Q: The target is a STAS domain-containing protein from Rhizobiaceae, possibly a single domain of it: MTVSVVDNSIRLTGPCGVEEVETLVGYMDLHPDLYIDLSAATTIHTALWQAMMVFRPSIRGTPASSSISDKVFAELTANLGESR

The starting design is a 94-residue minibinder: SLRIIQAMFETIPMAVNTFLSLAVAEKDPSEKALKRYQKELLELLEELKSQEVEYFDKIGDKKHKKEYIKRIEKVQKIVKSDKGFKKLYNKVAN

Predicted structure:
Amino acid sequence: MTVSVVDNSIRLTGPCGVEEVETLVGYMDLHPDLYIDLSAATTIHTALWQAMMVFRPSIRGTPASSSISDKVFAELTANLGESR
Amino acid sequence: SLRIIQAMFETIPMAVNTFLSLAVAEKDPSEKALKRYQKELLELLEELKSQEVEYFDKIGDKKHKKEYIKRIEKVQKIVKSDKGFKKLYNKVAN
């Protein structure tokens, strides 16, 4: 369950909890041009979603999650990324 | 950080509107479906409250925690009302 830099991306793997917020923020701050890869993630804590909404990185993939919050945030962040 | 906290407050109406947009997109305004959307929206709000409280506790921000709970519980009260929920749903559907 990690937030890591892999292959020119910041990858979220497995269930990502509130404890990962500072790591994610740090990577986005240090690497503003890297995209976020959600394809290996399962659930994503809402604070991580909101950090992504603040930094507005490019996002690829969707988490494998049945939670309503992950579906709503995935849609919300996709819409933010499309506003050009 | 402070910007994340500000985003948490702004997200309450954004998450509600995004959920309602997804519900409207199902194109099923039957009373059974509306009841399901209402239940799911209440579940979303409870999940959001629970998780954001966890973050406020992690960073030790008791003041914003109390304000956040107050704000989201006000929205929960509106959504719990069948009239309140339908008003929100219909606003997005139109």

Where do they meet?

A: Binder helices 1 and 2 lie across a mostly helical site. It includes the target's V18 and V21, a stretch from I44 to V54, and another from S67 to L80. All structures and outcomes here are predictions from scoring modelled interfaces, not measurements.

Q: With the start as the running best, what does the swap E52Y do?

A: Binder E52, on helix 2, hydrogen-bonds to the target's T46 and Q50. The mutant is about level by the score, so the start stays. Tyrosine keeps the bond to Q50 and rests against T46, which may offset the bond lost there.

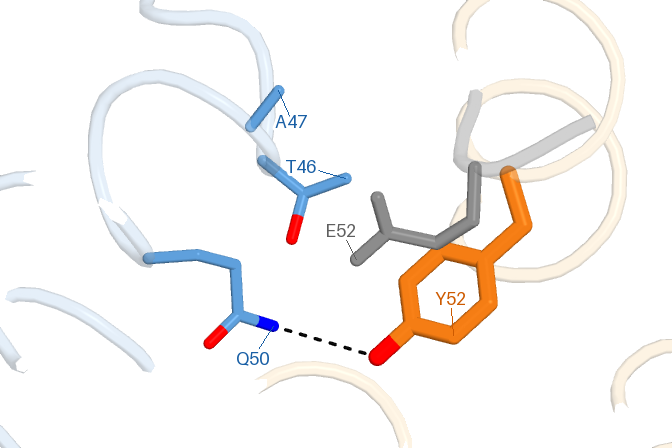
E52Y beside target T46, A47 and Q50, with the old side chain gray, the new one orange and target residues blue. Dashes in these pictures mark polar contacts in a single prediction; the text counts only contacts that most of the models share.

Q: What about Q51Y with E52Q?

A: Binder Q51, next to E52, lies against target H45 and T46 and makes backbone-mediated hydrogen bonds with them. This pair is far inferior by the score. Q52 keeps the glutamate's bonding partners, but Y51 loses the bond to the T46 backbone. That suggests position 51 is responsible, though the swaps aren't separated.

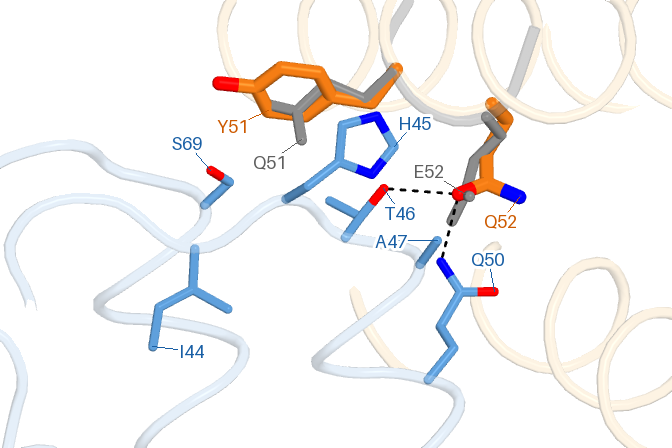
Q51Y and E52Q near target H45, T46 and Q50.

Q: And L48S with E54D?

A: On helix 2, L48 touches target T46 and F73, while E54 touches target V18 and hydrogen-bonds to H45. By the score, the mutant is far inferior. The shorter side chains hardly reach those partners. Serine probably leaves a gap beside F73, where leucine supplies a nonpolar surface.

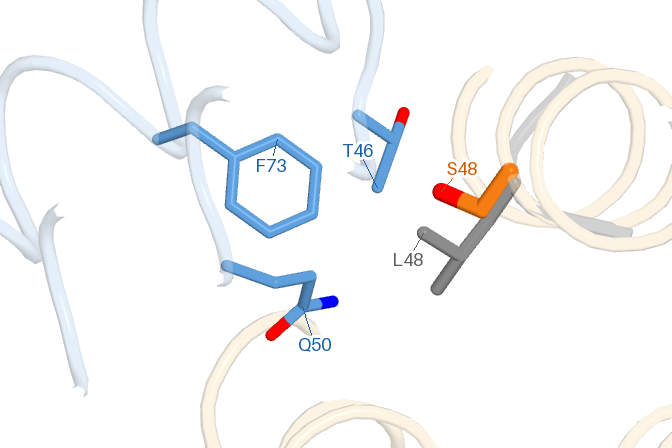
L48S with target T46, Q50 and F73.

Q: How do M8Y and E47H fare together?

A: M8, on helix 1, sits against target A47 and Q50, and E47, on helix 2, hydrogen-bonds to target S69. The score is essentially unchanged, and neither swap is kept. Y8 adds a bond to the A47 backbone, while H47 touches S69 without bonding. The gain and loss may cancel.

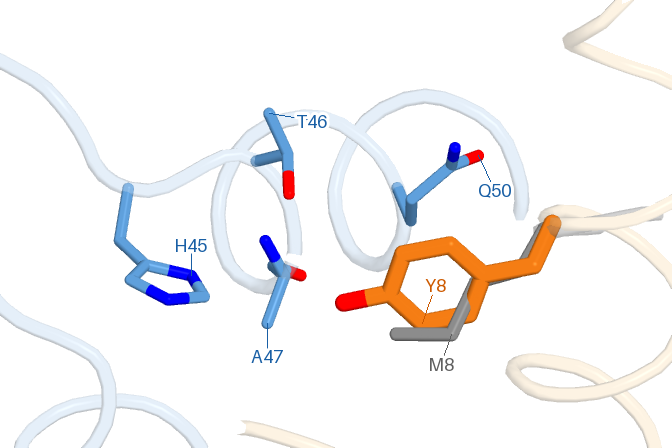
M8Y beside target A47 and Q50.

Q: What happens with T11V and Q51T?

A: T11, on helix 1, meets target Q50 and F73, and binder Q51 holds target H45 and T46. The result is far inferior by the score. V11 keeps its neighbours and adds target M53. T51 bonds to T46 but gives up glutamine's backbone-mediated bonds, so threonine may be too short for this job.

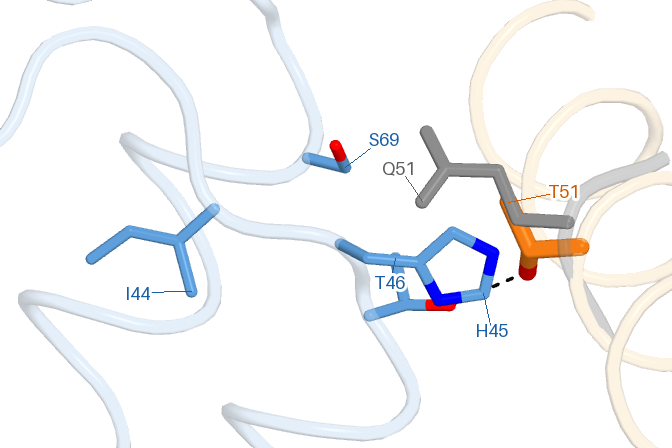
Q51T among target I44, H45, T46 and S69.

Q: And T11M with L44V?

A: Binder T11 touches target Q50 and F73, while L44, on helix 2, covers target I68, S69 and V72. This mutant is inferior by the score. M11 additionally reaches target L76, but V44 loses S69, as does the hydrogen bond from binder E47. Looser contact around S69 may outweigh the added reach.

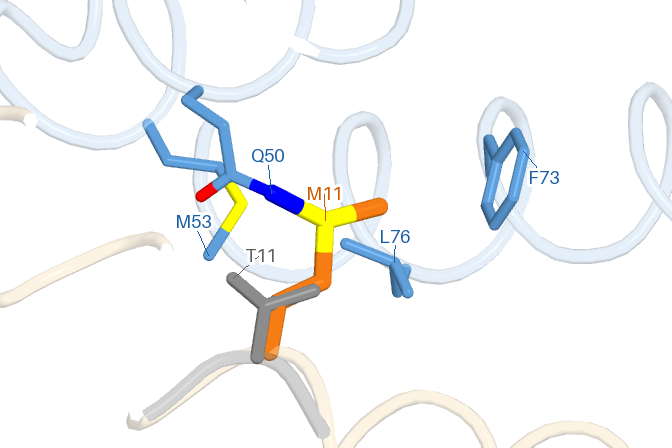
T11M with target Q50, M53, F73 and L76.

Q: What does E54D do alone?

A: Binder E54 spans target V18 and H45. Shortening it is inferior by the score. Aspartate keeps the charge and the H45 hydrogen bond but no longer touches V18, so length seems to matter. The drop is smaller than with L48S included, implying that the serine carries its own cost.

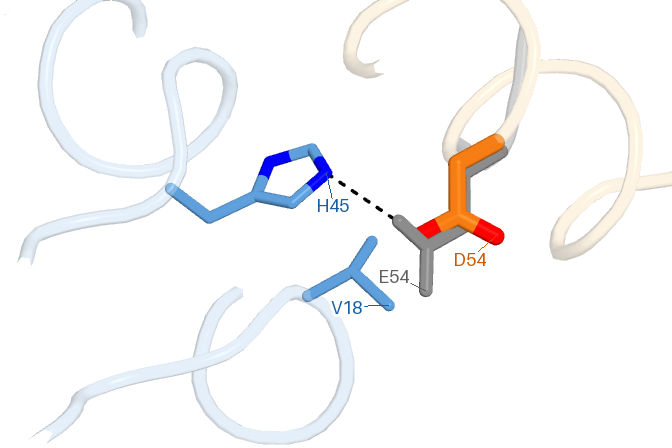
E54D beside target V18 and H45.

Q: What about L22M?

A: L22, on helix 1, touches target E75. The mutant is superior by the score and becomes the running best. Methionine contacts target K71 and V72 as well as E75, and binder E47 gains a bond to the target's S69 backbone. A flexible, unbranched chain probably follows this helix surface more closely than leucine can.

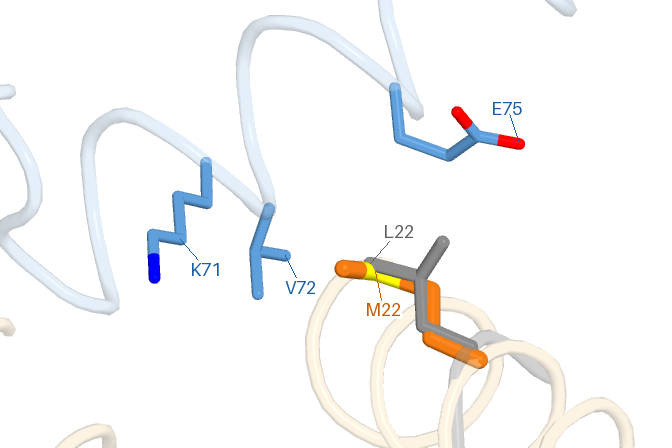
L22M with target K71, V72 and E75.

Q: On that background, how do R3I and M22E do?

A: R3, early in helix 1, leans on target V54, and binder M22 has the contacts just described. The pair is inferior by the score. I3 still meets V54, but E22 loses K71 and V72 and brings its negative charge close to target E75. Repulsion is a plausible cause, though R3I may contribute.

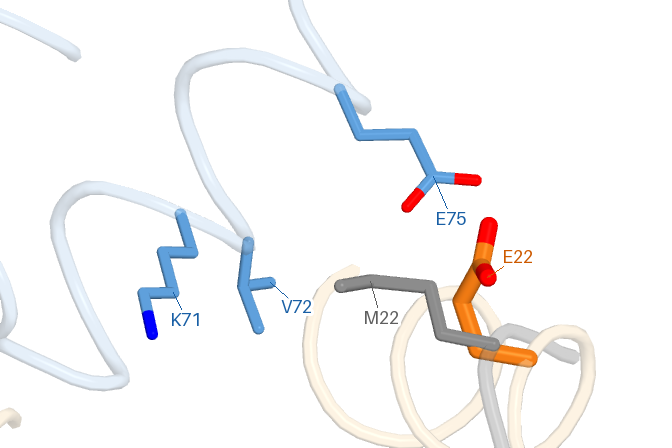
M22E with target K71, V72 and E75.

Q: And I4A with T18N?

A: Both are on helix 1, where I4 touches target A51 and T18 sits among target V72, E75 and L76. By the score this is far inferior. The prediction gives no reliable placement for the binder, so the new contacts can't be described. Each swap removes nonpolar surface, but that explanation is only a guess.

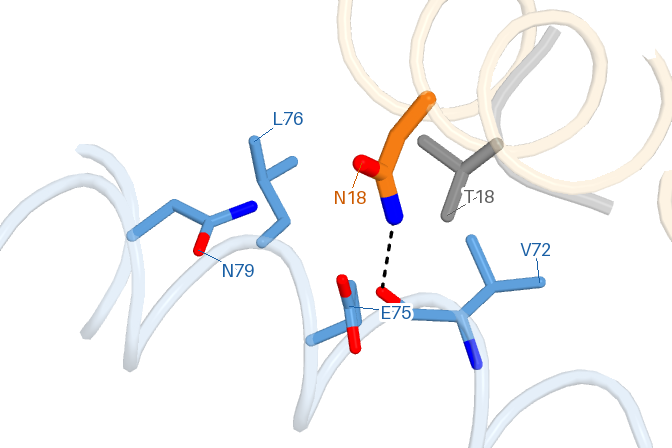
T18N with target V72, E75, L76 and N79.

Q: What comes of M8R with Y55D?

A: Binder M8 touches target A47 and Q50, and Y55, on helix 2, covers target V18, V21 and A47. The mutant is far inferior by the score. R8 retains only Q50, D55 merely grazes target H45 and A47, and binder I4, T11 and Q51 lose contacts too. Charged groups likely make poor covers for this nonpolar patch.

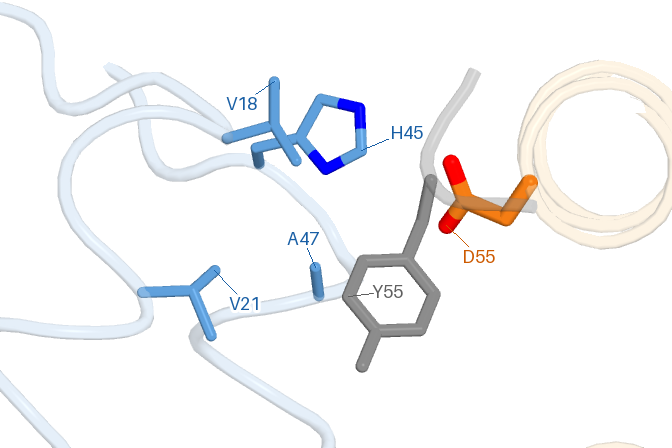
Y55D near target V18, V21, H45 and A47.

Q: How about A7Q with L44Y?

A: A7, on helix 1, scarcely reaches target Q50 and V54, while binder L44 lies on target I68, S69 and V72. This pair is superior by the score, and both swaps join M22 in the running best. Q7 settles against target Q50, M53 and V54. Y44 keeps leucine's partners, although binder E47 loses its bonds to S69. Filling the space at position 7 may be the benefit, but no mutant isolates it.

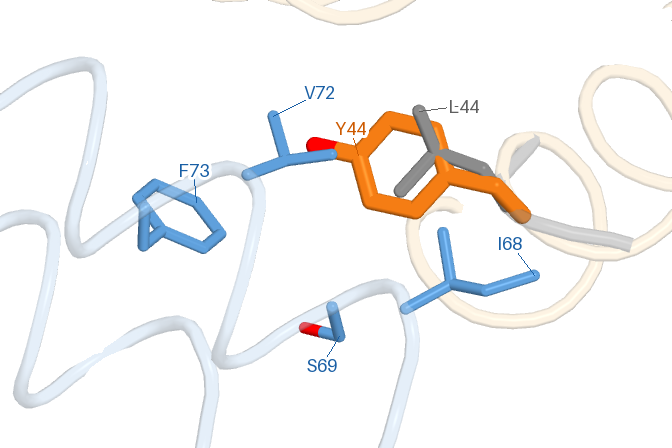
L44Y with target I68, S69, V72 and F73.

Q: What if Y44L is combined with E52D?

A: Binder Y44 contacts target I68, S69 and V72, and binder E52 bonds to target T46 and Q50. The mutant is superior by the score and takes over as the running best. L44 has the same neighbours, D52 keeps the bonds with a shorter chain, and binder E47 regains its bonds to S69. Leucine may leave E47 more room, and aspartate has less flexibility to lose on binding. Either could help.

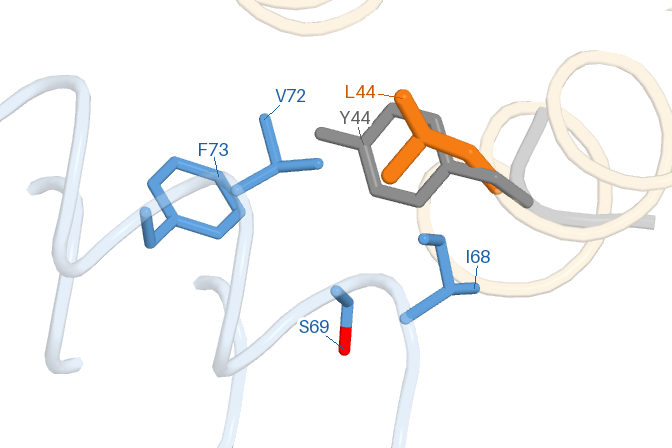
Y44L with target I68, S69, V72 and F73.

Q: What does E47D do?

A: Binder E47 lies against target S69 and bonds to its side chain and backbone. The mutant is comparable by the score, so E47 stays. Aspartate keeps only the side-chain bond, which suggests that the other interactions add little here.

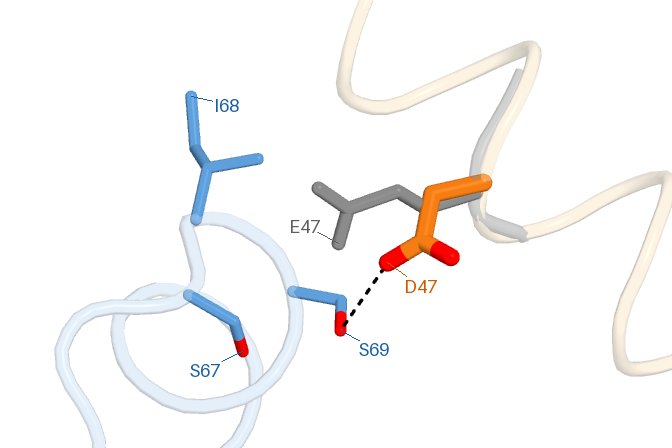
E47D beside target S67, I68 and S69.

Q: And T11V with Q51E?

A: In the running best, binder T11 touches target F73 and now hydrogen-bonds to Q50, while binder Q51 still holds target H45 and T46. The pair is inferior by the score. V11 gains target M53 but cannot make the Q50 bond, and E51 keeps all of glutamine's contacts. The cost could be the missing hydroxyl or a charge partly shielded from water.

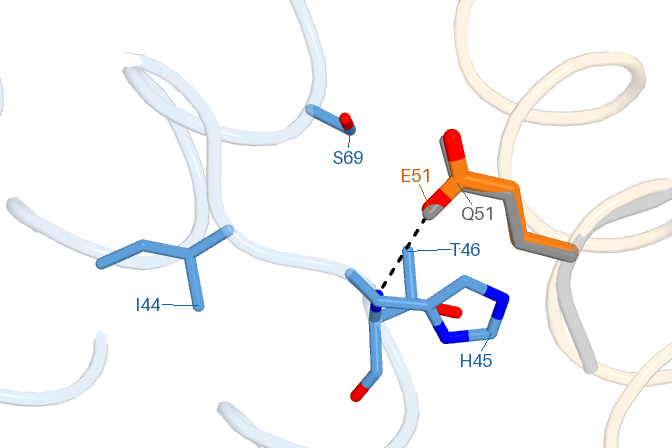
Q51E among target I44, H45, T46 and S69.

Q: How do D52L and E54L fare?

A: Binder D52 bonds to target T46 and Q50, and binder E54 to target H45. By the score, the double leucine is far inferior. L52 touches target T46 and A47, and L54 touches target V18, but those hydrogen bonds are gone. Nonpolar contact apparently doesn't compensate the polar groups that lose their partners.

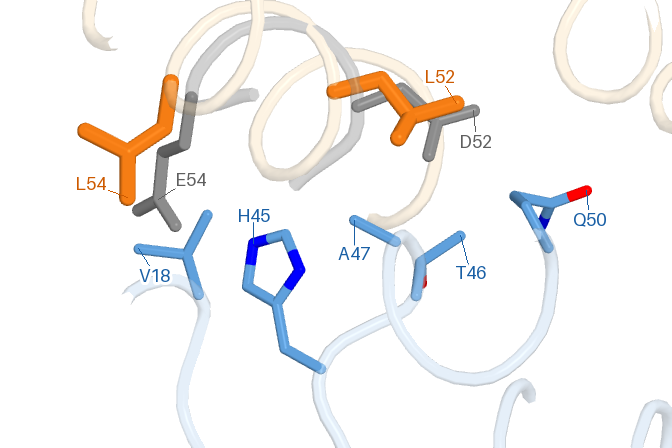
D52L and E54L with target V18, H45, T46, A47 and Q50.

Q: What about L48F alone?

A: Binder L48 fits against target T46 and F73. The mutant is far inferior by the score. Phenylalanine has the same partners, while elsewhere binder K58 leaves target V18 and binder E40 meets target I68. These contacts don't explain so large a drop. The rigid ring may simply be the wrong shape for the space.

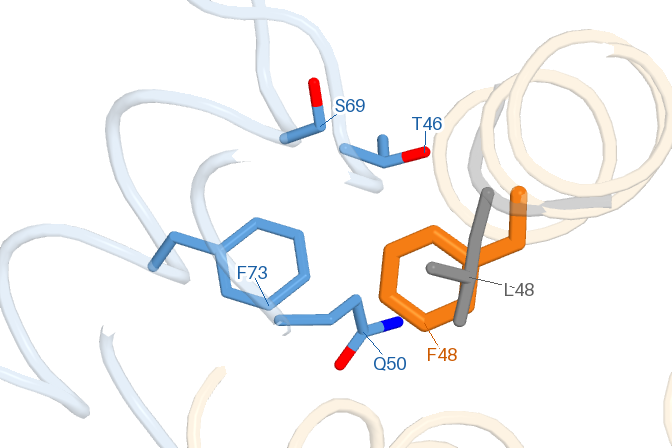
L48F among target T46, Q50, S69 and F73.

Q: And M22Y with E54Y?

A: Binder M22 now rests on target V72 and E75, and binder E54 bonds to target H45. This mutant is far inferior by the score. Y22 adds target L76 and a bond to E75, but Y54 finds no stable contact, and binder T11, M14 and L44 each lose a neighbour. The missing H45 bond or a shift caused by the rings could be responsible.

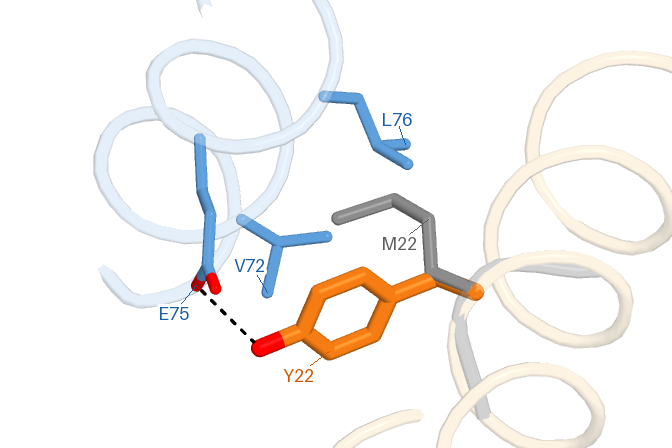
M22Y with target V72, E75 and L76, the old binder overlaid on the new pose.

Q: Which design is best overall?

A: The one carrying A7Q, L22M and E52D, with leucine back at 44. It is far superior to the start by the score, and its interface is predicted with confidence. Its sequence is: SLRIIQQMFETIPMAVNTFLSMAVAEKDPSEKALKRYQKELLELLEELKSQDVEYFDKIGDKKHKKEYIKRIEKVQKIVKSDKGFKKLYNKVAN

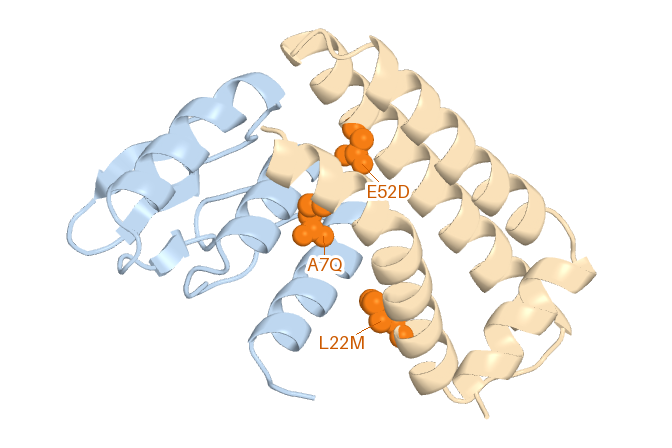
The whole final complex, with the target pale blue, the binder pale orange and side chains that differ from the start as orange spheres.

Q: So what does this target want from a binder?

A: The predictions favor well-fitted nonpolar contacts beside specific hydrogen bonds. On binder helix 2, that means leucine at 48 against target T46 and F73, leucine at 44 over target I68 and V72, and tyrosine at 55 over target V18, V21 and A47. The target's H45, T46 and Q50 are best served by glutamine at 51, a hydrogen-bonding residue such as aspartate at 52, and glutamate at 54. Position 47 looks more tolerant.

On binder helix 1, they favor methionine at 22 along target V72 and E75. The best design also has glutamine at 7 and keeps I4, T11 and T18, although the evidence for these comes from paired swaps.

The clearest predicted things to avoid are phenylalanine at 48 and a shorter acid at 54. Paired swaps also argue against serine at 48, replacing the glutamine at 51, an acid at 22 or 55, and removing the hydrogen bonds at 52 and 54 together.